# Nanobody substitutions against a Curtobacterium helix-turn-helix protein

The target is a helix-turn-helix protein from Curtobacterium: MSASTGELAAVGIDVGAQKPAVARALVCIEARYRGRLTEPEIAAASGYSKRGLQEAFQRDLGIPPSAVVRLLRLHRARTMILANPYQPVGTAAAASGIPHFGRFSGYYRAQYGETPSDTAHAARARLPV

The starting nanobody, numbered sequentially along its chain: QVQLQESGGGLVQPGGSLRLSCAASGFTFNVNAMSWVRQAPGEGREWVSGIGPQGGVTDYADSVKGRFTIARDNVKNTLYLLMDSLKSDDTAVYYCAKARDYLDMSELSGLGSWGQGTQVTVSS

The predicted pose of the binder on its target:
Amino acid sequence: MSASTGELAAVGIDVGAQKPAVARALVCIEARYRGRLTEPEIAAASGYSKRGLQEAFQRDLGIPPSAVVRLLRLHRARTMILANPYQPVGTAAAASGIPHFGRFSGYYRAQYGETPSDTAHAARARLPV
Amino acid sequence: QVQLQESGGGLVQPGGSLRLSCAASGFTFNVNAMSWVRQAPGEGREWVSGIGPQGGVTDYADSVKGRFTIARDNVKNTLYLLMDSLKSDDTAVYYCAKARDYLDMSELSGLGSWGQGTQVTVSS
């Protein structure tokens, strides 16, 4: 298991195992996912065209660049919910760069097997009263 | 460069069990959702089961729910389907498939790459 210093390792992506162009794109995504991040910006960081970037991610990771962005945003939202389970879960989503709150719960459940509210509720139960 | 190779199929009597395996390579297995799909002779493909990248989320077609179990081993890069209480209706070629996005595991339209399949025959 290669130690990564970033959130990419937390979502199961080993940057060091990737070809240089894909690694550059991943570093760009990890640095910028919390804000606005466009596919041209990711492609520019990698040295690929937009189409080349899509093909490289599908070939090497099996998921598109947008899915990597979403993984990181969901992971950050979960981390924020666990750290402060009394905040509204939508606050954690917004702070993590998630643009469409109405779909957040569905994406989160698909990733983690529970809703953001379930995570918050369970975390509150473990805190002292 | 996605490579998916199914194995473990065979002939089994009704009520029997089989375990299918799918060896995966050429992509980052642990961030990809995976599915099993089957195709009976003369019929279209039928989605059977899907599993999320870390194994915490699973889903099953109603026709196999309670009898089939999907599992994955992200160290060995292997997908499994444990089939119990097999019926003649389960006779089909079973395919391992990779979803195009980790969120697309429960629909045929969401699946992008496929193995060559392994035959399961349930017959007295």

All structures here are models, and every statement about binding is a prediction drawn from them rather than a measurement.

Step 1. With V31→Y in CDR1, the nanobody is predicted to bind far more weakly. The valine rests against target G12 and I63, whereas the tyrosine variant cannot be placed reliably. An aromatic ring is probably too bulky here, and the starting design remains the current lead.

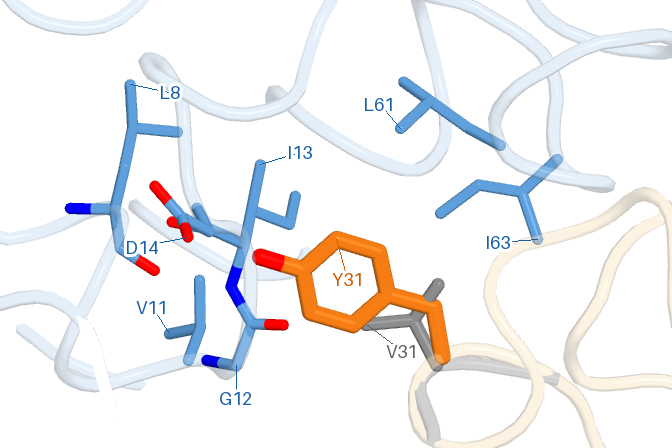
V31→Y overlaid on the earlier pose near target G12, I13 and I63, with the old side chain gray, the new one orange and target residues blue. Each close-up shows one of several predicted models, with close polar atoms joined by dashes; the text counts only contacts that most of the models share.

Step 2. T28→V + Y102→W + M105→Y is predicted to bind more tightly and becomes the current lead. In CDR3, Y102 lies against target A67, L71 and Q111 and hydrogen-bonds to R70. The larger tryptophan spreads over target I63, R70, L71, L74, A110 and Q111 and bonds to the A67 backbone, plausibly a better match for this largely nonpolar, mostly helical surface. In CDR1, V28 trades threonine's hydrogen bonds with target D60 for a backbone bond with L61, while Y105 in CDR3, like the methionine, finds no lasting partner. Elsewhere, binder N30 and V31 let go of target G12, V31 gains L71, and binder V57 reaches A110. No single substitution can be credited.

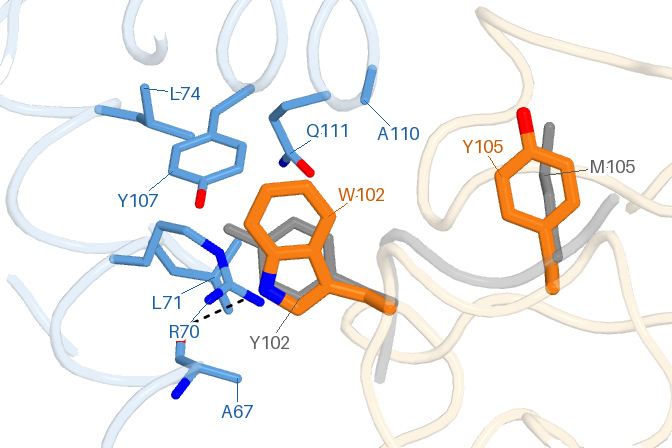
Y102→W + M105→Y with target A67, R70, L71, L74, A110 and Q111.

Step 3. The combination V31→I + V57→L + D101→L is predicted to bind far more weakly and is dropped. In the current lead, V31 touches target I13, I63 and L71, V57 in CDR2 touches A110, and D101 in CDR3 forms a salt bridge with R70. The variant has no dependable bound model. Losing the charge pair is a plausible cause, though it is not tested alone.

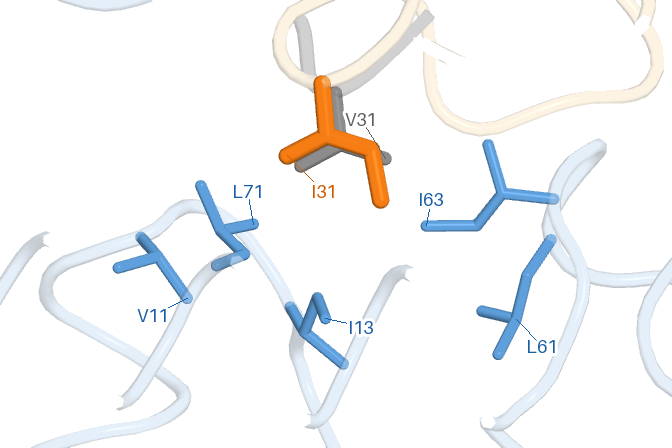
V31→I among target I13, L61, I63 and L71.

Step 4. Q54→S in CDR2 gives a design predicted to bind much more weakly. The glutamine only grazes target Q111, and serine gains a hydrogen bond to that residue's backbone. However, binder W102 loses target I63 and binder L103 loses R70, suggesting that the new bond comes at the expense of CDR3's fit. Q54 stays.

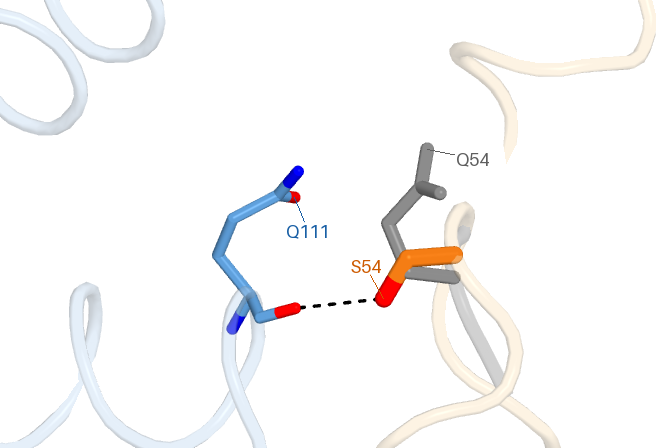
Q54→S beside target Q111.

Step 5. With Q54→T + W102→D + L103→Y, the nanobody is predicted to bind far more weakly, so the current lead stands. No trustworthy complex emerges to show new contacts. Aspartate puts a small charged group where tryptophan covers nonpolar surface, which is probably costly. Replacing L103, which lies on target R70 and Y107, or Q54 may also contribute.

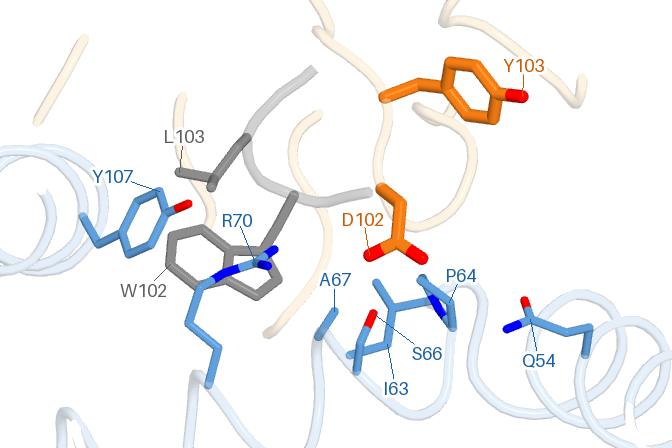
W102→D + L103→Y overlaid on the earlier pose near target I63, A67, R70 and Y107.

Step 6. V28→F + G56→I + L103→D is predicted to bind far more weakly and is discarded. Its placement is uncertain, leaving several possible causes. Phenylalanine may crowd the backbone pairing with target L61, isoleucine adds bulk to CDR2 near target G113, and aspartate removes the hydrophobic side chain resting on target R70 and Y107.

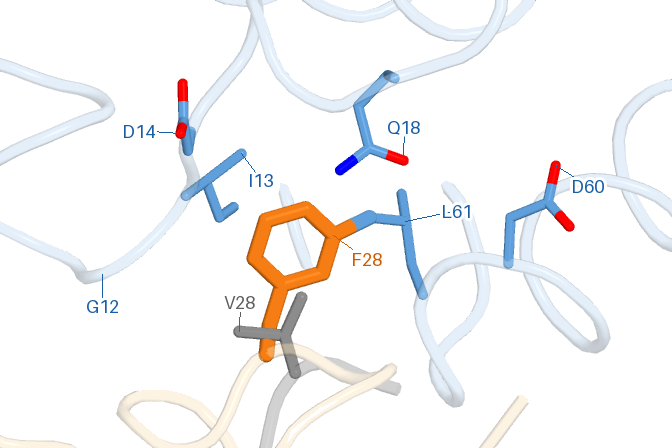
V28→F near target I13, Q18, D60 and L61.

Step 7. Carrying V31→I alone, the nanobody is predicted to bind far more tightly and becomes the current lead. Isoleucine meets the same target residues as valine, I13, I63 and L71, and binder V57 gains target R109. One extra carbon probably fills this hydrophobic pocket more completely. The loss in step 3 therefore points to V57→L, D101→L or the way the substitutions combine.

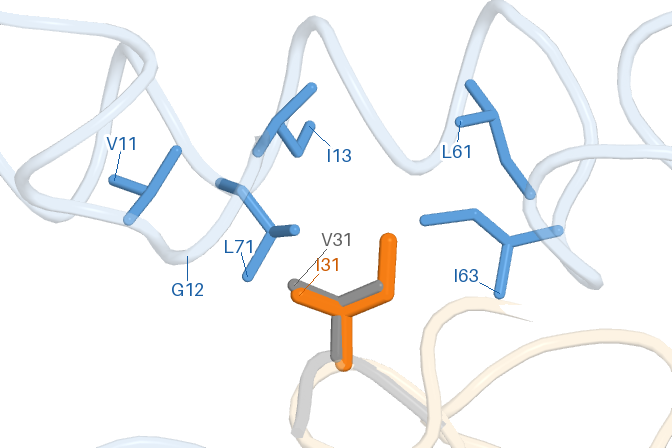
V31→I with target V11, I13, I63 and L71.

Step 8. A99→S in CDR3 is predicted to bind much more weakly and is not kept. Both alanine and serine merely brush target G62, so the contacts do not explain the result.

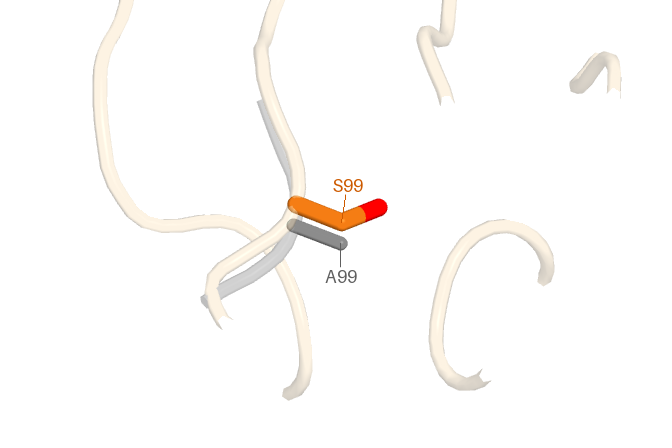
A99→S, with no target residue near enough to draw.

Step 9. G56→H leaves predicted binding about the same. The glycine scarcely reaches target G113, while histidine lies against both Y112 and G113. Added contact here brings no evident benefit, and the current lead keeps glycine.

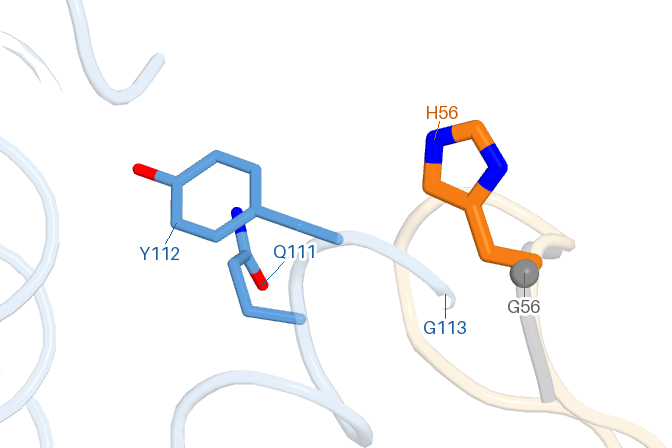
G56→H beside target Q111, Y112 and G113.

Step 10. The variant A33→G + Q54→T + S106→N is predicted to bind far more weakly and is set aside. Neither A33 in CDR1 nor S106 in CDR3 holds a steady contact beforehand, and Q54 only skims target Q111. With no reliable model of the variant complex, the cause is unclear, although altered loop shape is possible.

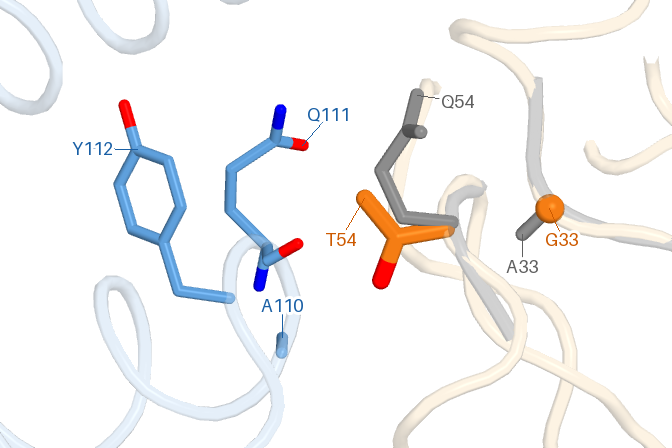
Q54→T + A33→G overlaid on the earlier pose near target A110, Q111 and Y112.

Step 11. N30→R + G56→A + V57→A is predicted to bind about as tightly as the current lead, which is retained. In CDR1, arginine turns a marginal contact with target G12 into packing. In CDR2, A56 reaches target Y112, while the shortened A57 keeps A110 but loses R109. These changes may offset one another, or each may matter little.

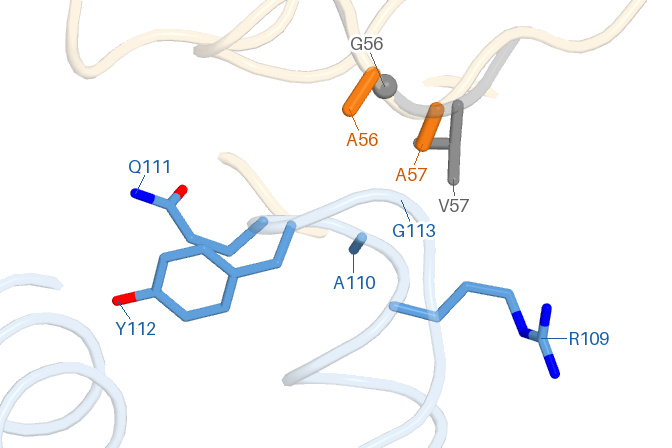
V57→A + G56→A with target R109, A110, Y112 and G113.

Step 12. With R100→Y + W102→Q + L103→I, all in CDR3, the design is predicted to bind far more weakly and is dropped. Position 100 still bonds to target Q58 through its own backbone. Glutamine at 102 offers a hydrogen bond to target R70 in place of tryptophan's broad packing and its bond to A67, and I103 keeps target Y107 but loses R70. Reduced nonpolar coverage is the likely explanation, though no substitution is isolated.

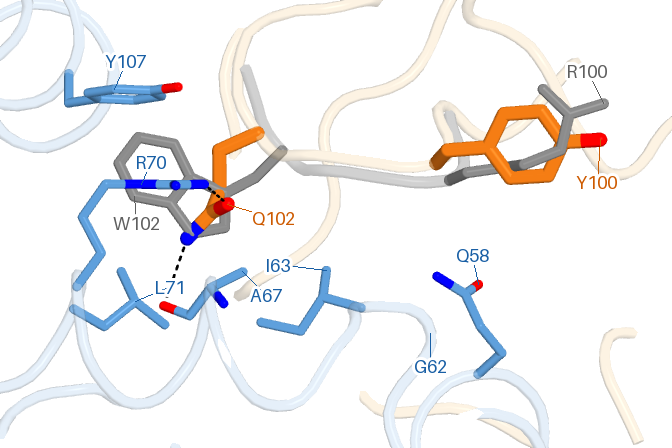
W102→Q + R100→Y near target Q58, I63, A67, R70 and L71.

Step 13. N32→Y + G56→A + Y105→R is predicted to bind much more weakly and is not carried forward. In the current lead, N32 in CDR1 bonds to the backbone of target L61 and sits against G62, while G56 and Y105 hardly reach the target. The variant cannot be positioned with confidence. Tyrosine may be too large to replace asparagine so close to the target backbone.

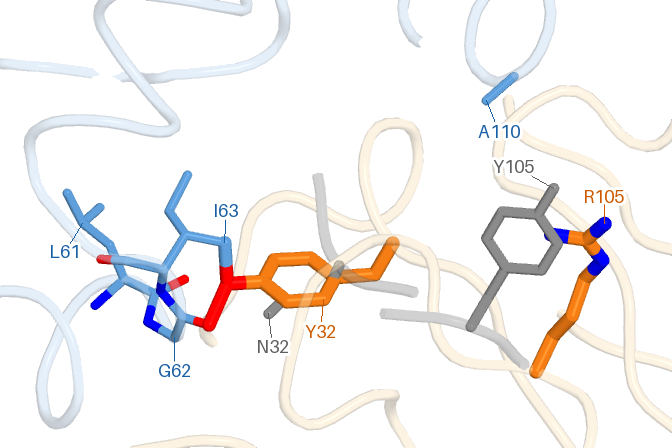
N32→Y + Y105→R with target L61, G62, I63 and A110.

Step 14. On its own, G56→A leaves predicted binding essentially unchanged, and the current lead stands. Alanine touches target Y112, and binder W102 adds packing against A67. This tolerance suggests that the loss in step 13 involves N32→Y, Y105→R or both.

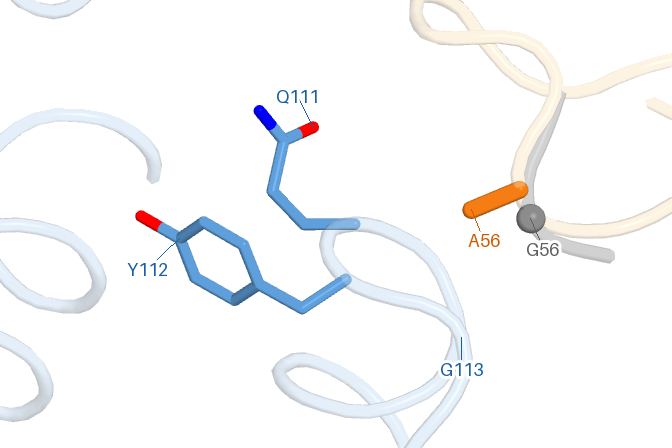
G56→A beside target Q111, Y112 and G113.

Step 15. After K98→L in CDR3, the nanobody is predicted to bind far more weakly, so lysine stays. K98 lies against target G62 and hydrogen-bonds to its backbone, whereas leucine has no side-chain donor and hardly reaches it. Binder W102 also loses target I63, R70 and its bond to A67, so the lysine appears to help seat the rest of CDR3.

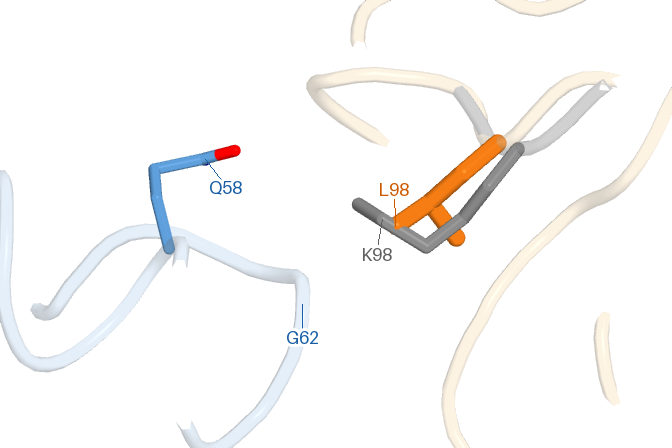
K98→L near target Q58 and G62.

The best design comes from step 7, carries T28→V + V31→I + Y102→W + M105→Y, and is predicted to bind far more tightly than the start: QVQLQESGGGLVQPGGSLRLSCAASGFVFNINAMSWVRQAPGEGREWVSGIGPQGGVTDYADSVKGRFTIARDNVKNTLYLLMDSLKSDDTAVYYCAKARDWLDYSELSGLGSWGQGTQVTVSS

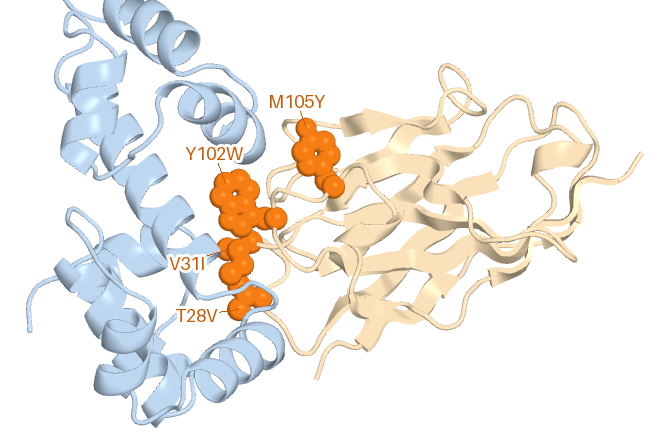
The final complex, with the target pale blue, the binder pale orange and side chains that differ from the start as orange spheres.

Against this target, the predictions favor well-fitted hydrophobic side chains around I13, I63, L71 and L74. The clearest case is binder position 31, where isoleucine outperforms valine and tyrosine fares poorly. Tryptophan at 102, leucine at 103 and valine at 28 also belong to the favored interface, although their evidence comes from combined substitutions.

The modelled interface also relies on polar anchors: binder K98 and N32 bond to the target backbone at G62 and L61, and D101 pairs with target R70. Only K98 is tested alone. Binder position 56 accepts glycine, alanine or histidine. The predictions argue against removing those anchors, placing smaller polar residues at 102, or putting serine at 54 or 99, even though those last two positions make little contact with the target.